Student: The target is a Big-1 domain-containing protein from Streptomyces: MTYTMEALSGNGQGVERGERFAPLVVRLVSEEDGNPVGGAVVSYFVDDSQGTGTDFHGGSPVRVTSTIDGTATTDVPLVAGDSAGQVTIRVTADSANCTLKLTVR

The starting binder is an antibody Fv: VH: QVQLVQSGAEVKKPGSSVKVSCKASGYTFNNSIINWVRQAPGQGLEYLGIIVVIFDFTNYNEKFKGRVTITADKSTSTAYMELSSLRSEDTAVYYCARSSVDDDATWDDDFVWGQGTMVTVSS VL: DVVMTQSPLSLPVTLGQPASISCRSSQSLVQSNGHTALYWFQQRPGQSPRRLIYQASNRASGVPDRFSGSGSGTDFTLKISRVEAEDVGVYYCMQTKTLRITFGQGTKLEIK

Computed backbone of the complex, before any changes:
Amino acid sequence: MTYTMEALSGNGQGVERGERFAPLVVRLVSEEDGNPVGGAVVSYFVDDSQGTGTDFHGGSPVRVTSTIDGTATTDVPLVAGDSAGQVTIRVTADSANCTLKLTVR
Amino acid sequence: QVQLVQSGAEVKKPGSSVKVSCKASGYTFNNSIINWVRQAPGQGLEYLGIIVVIFDFTNYNEKFKGRVTITADKSTSTAYMELSSLRSEDTAVYYCARSSVDDDATWDDDFVWGQGTMVTVSS
Amino acid sequence: DVVMTQSPLSLPVTLGQPASISCRSSQSLVQSNGHTALYWFQQRPGQSPRRLIYQASNRASGVPDRFSGSGSGTDFTLKISRVEAEDVGVYYCMQTKTLRITFGQGTKLEIK
């Protein structure tokens, strides 16, 4: 029942103020057998310690369910705020986690 | 069985600080969001802030920004909320409540509340 | 912020009669996974809140079946089919769709 999580898409993005980031995609696999983990709740938290004003439409966290191939993709726009800086997205599913680093230019 | 046990009642003078503890037992502390909520006498419930324990990540109500600090000690499974620059209107019962990082409401450990800590601010 | 609005704020009820409490949110509480992030809590005098309903309509363990929740999107209802003396207290709705949780103002249920 132990998962690992990796960022598949969206890590390292930079966008202009007020623009949307591309969707953030992670993948879950079981450490026990390496098979994808479907049906798990994946939570995306916006850690905006630099005060860029970045958030998901409707607020964070955003929670999505992993598909049968183990992937989870954000389905709500993540919108860059009005101040330049770095934003950390913290992602968790059960005990597995990863982070994505984004930039508002 | 999941329990949250809070520190005892406090009487404080205006301008001072209070630190309330919330000790968790019966589940994995790392898989928790510890929510802090207060209730002034005869009033409703008011959000102060949270800590997402696994990330040591906090979020605060803007009303209290600059006065509230929330921390967690994983080694003792205890969360803390400190409120500074106390005023008489901060007199309230302060609660901690545990929710799952995964927002899994189906288990009995979702939104378990501590017993509350009465904080009285008076001259 | 997600604003939660309850009505009525005061609810006197005759023993054995039904009671109904309304809660409205300023935005949809439906999450991407299809679940609704809406709770109902009961707070008896002098006690901590107790979870009654989760995901808008599911009773928590140990909650009598006279309590039921319904609703979707932004409009929610807590019903008590037959009010008993032990039901006296304040009832709150709460949303968890956002990390900053927010509560309705509370509905004080009293026996008249």
């Amino acid at each position: 029942m132990t998962y690992t999580m990796e960022a598949l898409s969206g890590n390292g993005q930079g966008v202009e103020r007020g623009e949307r980031f591309a969707p953030l995609v992670v993948r879950l696999v079981s450490e026990e057998d390496g098979n994808p983990v479907g049906g798990a709740v994946v939570s995306y938290f916006v850690d905006d310690s630099q005060g860029t004003g970045t958030d998901f439409h409707g607020g964070s966290p955003v929670r999505v369910t992993s598909t049968i191939d183990g992937t989870a993709t954000t389905d709500v726009p993540l919108v860059a705020g009005d101040s330049a800086g770095q934003v950390t997205i913290r992602v968790t599913a059960d005990s597995a986690n990863c982070t994505l680093k984004l930039t508002v230019r | 069985q999941v329990q949250l046990v809070q520190s005892g009642a406090e009487v404080k003078k205006p301008g001072s600080s209070v630190k309330v503890s919330c000790k968790a037992s019966g589940y994995t502390f790392n898989n928790s969001i510890i929510n802090w909520v207060r209730q002034a006498p005869g009033q409703g419930l008011e959000y102060l802030g949270i800590i997402v324990v696994i990330f040591d990540f906090t979020n605060y109500n803007e009303k209290f920004k600059g006065r509230v600090t929330i921390t967690a000690d994983k080694s003792t499974s205890t969360a803390y909320m400190e409120l500074s620059s106390l005023r008489s209107e901060d007199t309230a019962v302060y609660y901690c409540a545990r929710s799952s990082v995964d927002d899994d409401a189906t288990w009995d450990d979702d939104f378990v509340w501590g017993q509350g800590t009465m904080v009285t601010v008076s001259s | 912020d997600v604003v939660m609005t309850q009505s009525p704020l005061s609810l006197p009820v005759t023993l054995g009669q039904p009671a109904s409490i309304s809660c409205r949110s300023s935005q949809s509480l439906v999450q991407s996974n299809g679940h609704t992030a809406l709770y109902w809590f009961q707070q008896r005098p002098g006690q901590s809140p107790r979870r009654l309903i989760y995901q808008a309509s599911n009773r928590a363990s140990g909650v009598p079946d006279r309590f039921s929740g319904s609703g979707s999107g932004t409009d929610f209802t807590l019903k008590i089919s037959r009010v008993e003396a032990e039901d006296v207290g304040v009832y709150y709705c709460m949303q968890t769709k956002t990390l900053r949780i927010t509560f309705g103002q509370g509905t004080k249920l009293e026996i008249k």

Where do they meet?

Tutor: On a patch of target strands and loops. I label binder residues HC or LC, for heavy or light chain, and number each chain sequentially; unlabelled residues are the target's. HC Ile33, HC Val52, HC Phe57, HC Val101 and LC Leu99 surround Phe45. HC Phe55 lies against Arg90, Thr92 and Asn97, while the third HC binding loop reaches Arg63 and Asp94. All structures and binding effects here come from computation, not experiment.

Student: The first candidate is LC Gln27 to Val, where the glutamine only grazes Gly58. What happens?

Tutor: Predicted binding is about the same, so the start remains our baseline, the best design so far. Valine makes no lasting target contact, suggesting that the original touch matters little.

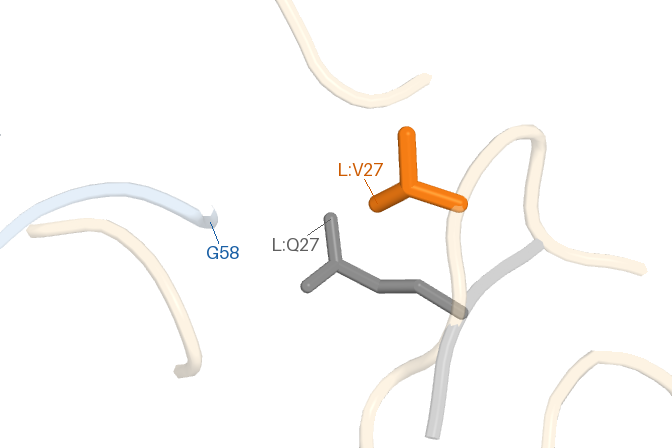
LC Gln27 to Val beside Gly58, with the old side chain gray, the new one orange and target residues blue. The close-ups each come from a single predicted structure, whose polar contacts are dashed; the text follows the consensus of the predictions, so the two can differ.

Student: What about HC Val101 to Tyr? The valine touches Phe45 and Thr92, and its backbone hydrogen-bonds to Arg63.

Tutor: The prediction hardly moves, and the baseline stays. Tyrosine keeps those contacts, bonds through its backbone to Ser43, and both touches Asp94 and hydrogen-bonds to its backbone. Elsewhere, HC Asp102 meets Val41 and no longer sits close to the similarly charged Asp94. Extra contacts need not mean stronger predicted binding.

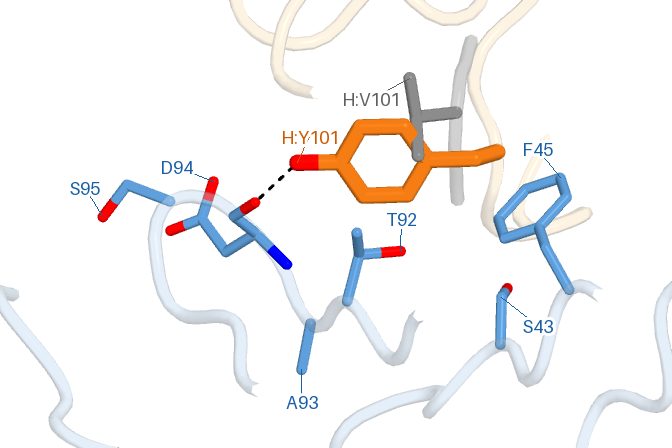
HC Val101 to Tyr, with target Ser43, Phe45, Thr92 and Asp94.

Student: LC Ser32 touches Val64 and hydrogen-bonds to Asp75. How does LC Ser32 to Lys fare?

Tutor: It is predicted to be roughly neutral, so serine stays. Lysine rests against Asp75 and Val76 without the hydrogen bond. Any attraction between the opposite charges may merely repay what is lost.

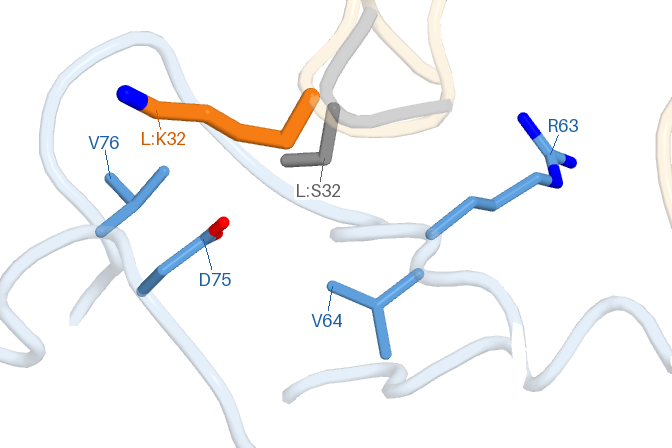
LC Ser32 to Lys, with target Val64, Asp75 and Val76.

Student: And HC Asn31 to Leu, where the asparagine just brushes Asp94?

Tutor: That is a predicted gain, and it becomes the baseline. Leucine settles against Asp94 and Ser95, and LC Asn33 gains a backbone hydrogen bond with Arg63. HC Asp102 again meets Val41 and escapes Asp94, but that also happens with HC Val101 to Tyr, without benefit. Leucine's fuller contact is therefore a likelier cause: even polar residues offer carbon atoms for a nonpolar side chain to cover.

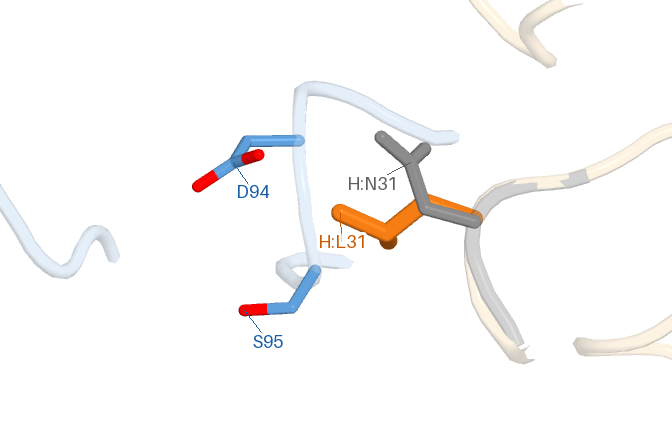
HC Asn31 to Leu, with target Asp94 and Ser95.

Student: HC Phe55 now lies across Arg90, Val91, Thr92 and Asn97. What does HC Phe55 to Tyr do?

Tutor: It is predicted to impair binding severely, so phenylalanine stays. No reliable bound arrangement emerges, leaving no new contacts to interpret. Tyrosine adds only a hydroxyl, which perhaps finds neither room nor a hydrogen-bond partner against these strands.

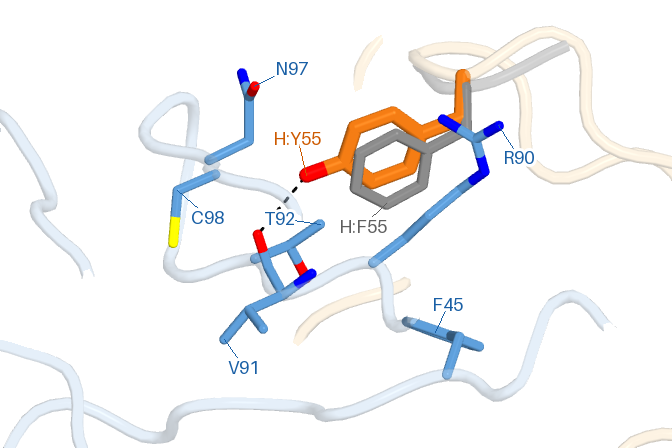
HC Phe55 to Tyr, with target Arg90, Val91, Thr92 and Asn97.

Student: How about HC Asp103 to Gly? The aspartate leans on Arg63.

Tutor: This replacement is predicted to improve binding and joins HC Leu31 in the baseline. Glycine scarcely reaches Arg63, but the backbone of neighbouring HC Asp102 now hydrogen-bonds to that arginine. Although an acid beside an arginine looks attractive, glycine's small size and flexibility may let the loop fit better.

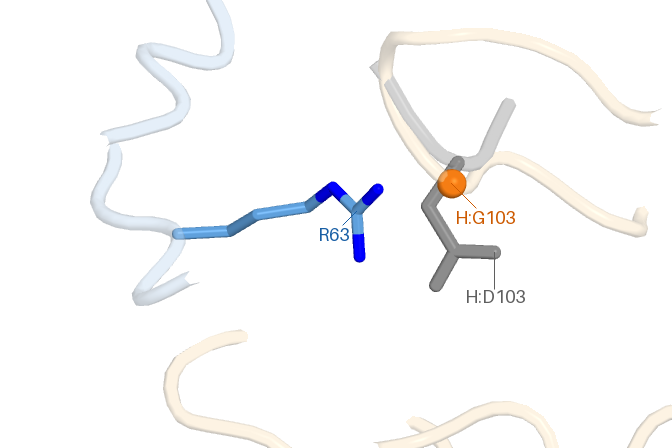
HC Asp103 to Gly, with target Arg63.

Student: LC Ala37 has no consistent contact with the target. What comes of LC Ala37 to Tyr?

Tutor: No appreciable predicted change, and the baseline keeps alanine. Tyrosine skims Arg63, while LC Gln31 gains contact with Val62 and a hydrogen bond to the Pro61 backbone. The ring probably covers too little target surface to matter.

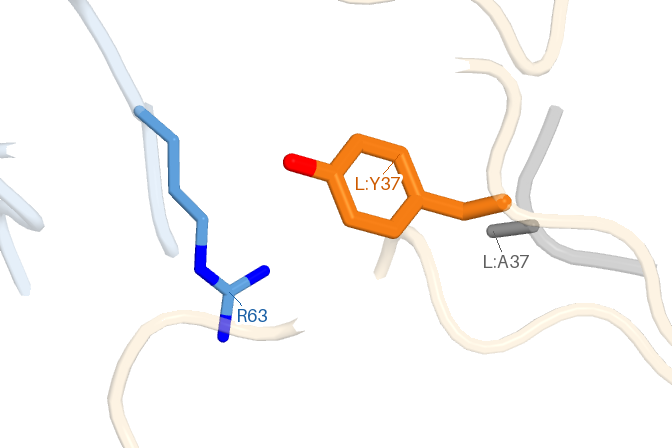
LC Ala37 to Tyr, with target Arg63.

Student: And HC Val52 to Met, where the valine sits against Phe45?

Tutor: A predicted loss, so valine stays. Methionine still meets Phe45, but HC Phe57 loses that contact, HC Phe55 loses Val91, and HC Leu31 loses Asp94. The longer side chain seems to displace its neighbours, despite being similarly nonpolar.

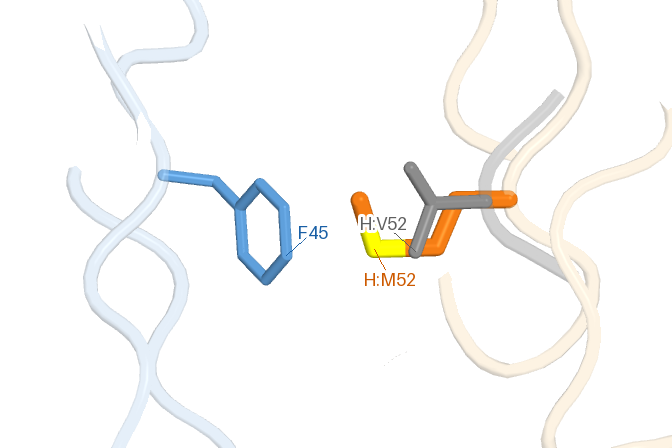
HC Val52 to Met, with target Phe45.

Student: HC Ile54 rests on Ser95. What happens with HC Ile54 to Gln?

Tutor: It is predicted to impair binding and is not kept. Glutamine hydrogen-bonds to Thr92 and the backbones of Asp94 and Ser95, while HC Phe55 loses Val91. A polar group must give up water to form such bonds, so they may not compensate for lost nonpolar contact.

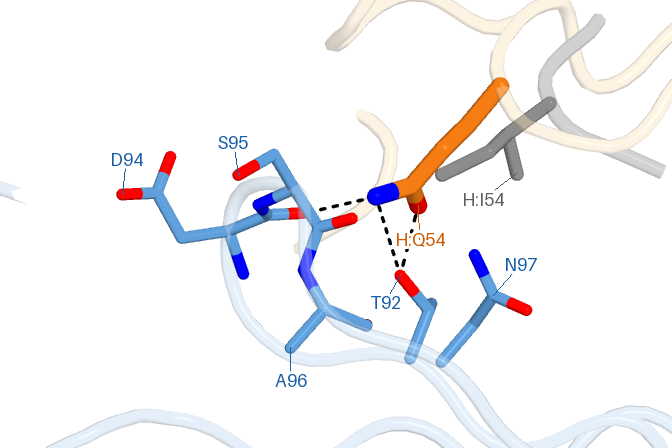
HC Ile54 to Gln, with target Thr92, Asp94 and Ser95.

Student: What about HC Ile33 to Leu? The isoleucine is one of Phe45's partners.

Tutor: The candidate is about level with the baseline in predicted binding, and isoleucine stays. Leucine makes only glancing contact with Phe45 and Arg63. Apparently a nonpolar side chain of the same size is tolerated, even with a looser fit.

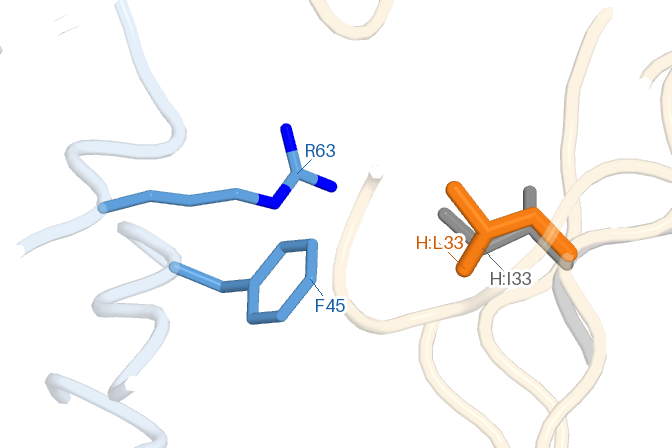
HC Ile33 to Leu, with target Phe45 and Arg63.

Student: HC Trp107 makes no sustained target contact. How does HC Trp107 to Ser turn out?

Tutor: It brings a predicted gain and is carried into the baseline. Serine does not engage the target either. However, LC Lys97 now touches Gly59 and forms a backbone-to-backbone hydrogen bond with Ser60, while HC Leu31 loses Ser95. Removing the bulky ring may let the binding loops settle differently, though contacts at this position offer no explanation.

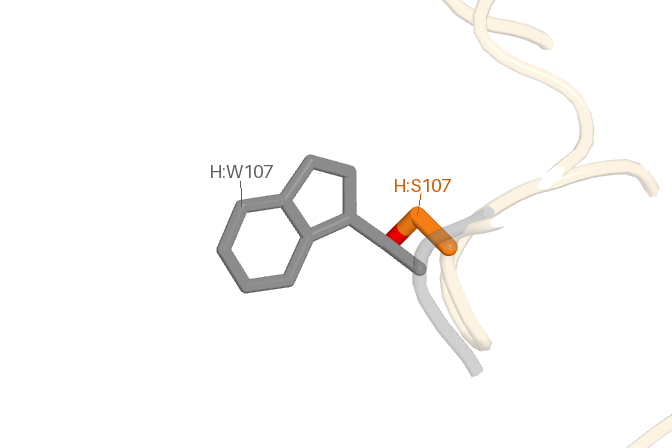
HC Trp107 to Ser, with no target residue near enough to be drawn.

Student: And HC Ile33 to Trp, again replacing the isoleucine against Phe45?

Tutor: The predicted loss is large, and the baseline stands. Tryptophan contacts Ser43, Phe45 and Pro61, but the binder shifts on the target. HC Val101 loses Phe45 and a backbone hydrogen bond to Ser43, and HC Ile54 leaves Ser95. Since leucine is tolerated, excess bulk is the likely problem.

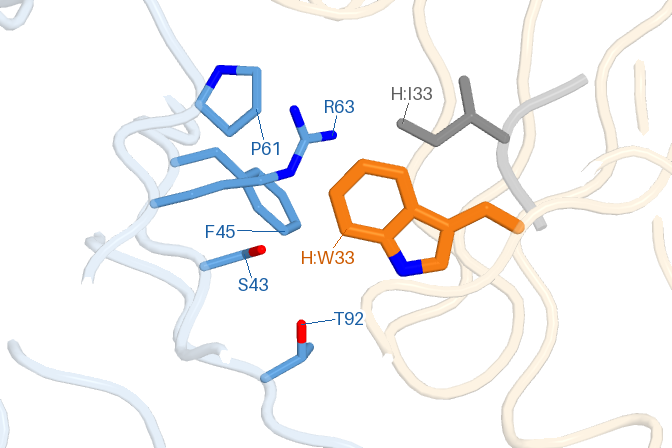
HC Ile33 to Trp, with target Ser43, Phe45 and Pro61.

Student: HC Phe57 touches Phe45 and Asp47. What follows from HC Phe57 to Tyr?

Tutor: A predicted loss, so phenylalanine remains. Tyrosine keeps Asp47 and hydrogen-bonds to the Val46 backbone, but gives up Phe45. LC Ser32 also loses its bond to Asp75, and LC Lys97 its hold on Gly59 and Ser60. Satisfying the hydroxyl may draw the ring away from a more useful aromatic contact.

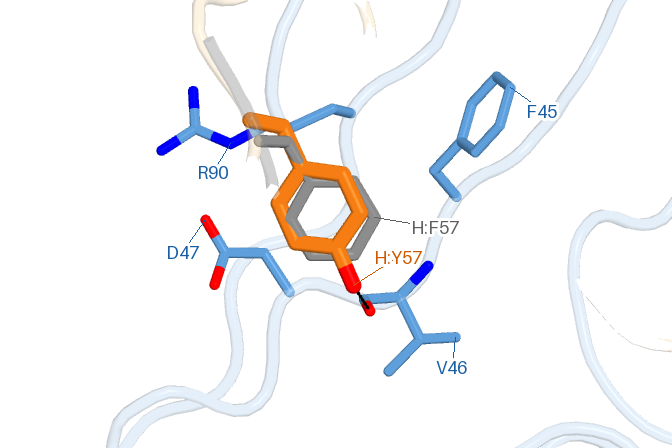
HC Phe57 to Tyr, with target Phe45, Val46 and Asp47.

Student: What about LC Ser32 to Tyr, where the serine hydrogen-bonds to Asp75?

Tutor: Predicted binding is essentially unchanged, and serine is retained. Tyrosine trades that bond for contacts with Gly59, Val62 and Val76, plus hydrogen bonds to the backbones of Gly58 and Arg63. With serine, lysine and tyrosine faring alike, this position looks permissive.

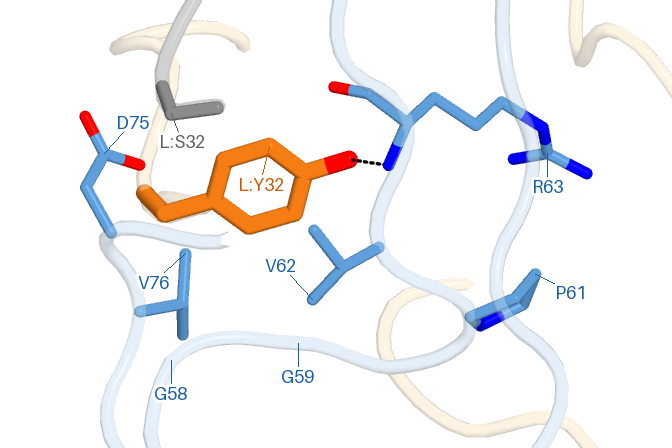
LC Ser32 to Tyr, with target Gly58, Gly59, Val62, Arg63, Asp75 and Val76.

Student: HC Gly103 lightly touches Arg63. How does HC Gly103 to Thr compare?

Tutor: It is predicted to impair binding greatly, so glycine stays. Threonine touches Arg63 just as lightly. HC Leu31 regains Ser95, but the HC Asp102 backbone bond to Arg63 disappears, as do the LC Lys97 contacts with Gly59 and Ser60. That Arg63 bond is absent with both aspartate and threonine, suggesting a loop shape that glycine adopts more easily.

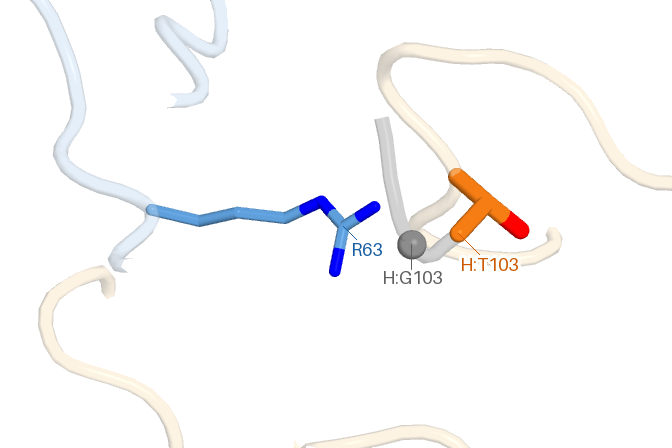
HC Gly103 to Thr, with target Arg63.

Student: Which design comes out best overall?

Tutor: The one combining HC Asn31 to Leu, HC Asp103 to Gly and HC Trp107 to Ser: VH: QVQLVQSGAEVKKPGSSVKVSCKASGYTFNLSIINWVRQAPGQGLEYLGIIVVIFDFTNYNEKFKGRVTITADKSTSTAYMELSSLRSEDTAVYYCARSSVDGDATSDDDFVWGQGTMVTVSS VL: DVVMTQSPLSLPVTLGQPASISCRSSQSLVQSNGHTALYWFQQRPGQSPRRLIYQASNRASGVPDRFSGSGSGTDFTLKISRVEAEDVGVYYCMQTKTLRITFGQGTKLEIK

It shows a large predicted gain over the start, and its interface is modelled with confidence.

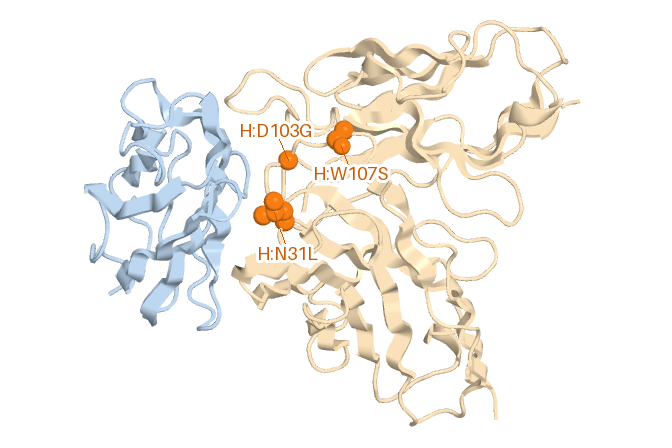
The whole final complex, with the target pale blue, the binder pale orange and side chains that differ from the start as orange spheres.

Student: So what does this target want from a binder?

Tutor: The predictions favor a closely fitted nonpolar pocket around Phe45: isoleucine or leucine at HC position 33, compact HC Val52 and aromatic HC Phe57, alongside HC Val101 and LC Leu99. They also favor HC Phe55 across the strand from Arg90 to Thr92, with nonpolar HC Leu31 and HC Ile54 against Asp94 and Ser95.

Backbone hydrogen bonds complete the modelled interface, from HC Val101 to Ser43 and Arg63, HC Asp102 to Arg63, and LC Lys97 and LC Leu99 to Ser60. Small HC Gly103 and HC Ser107 appear to support some of these indirectly. LC positions 27, 32 and 37 seem indifferent to the replacements tried.

The predictions argue against extra bulk at HC positions 33 and 52, hydroxyls on HC Phe55 or HC Phe57, aspartate or threonine at HC position 103, and trading a snug nonpolar contact for new hydrogen bonds.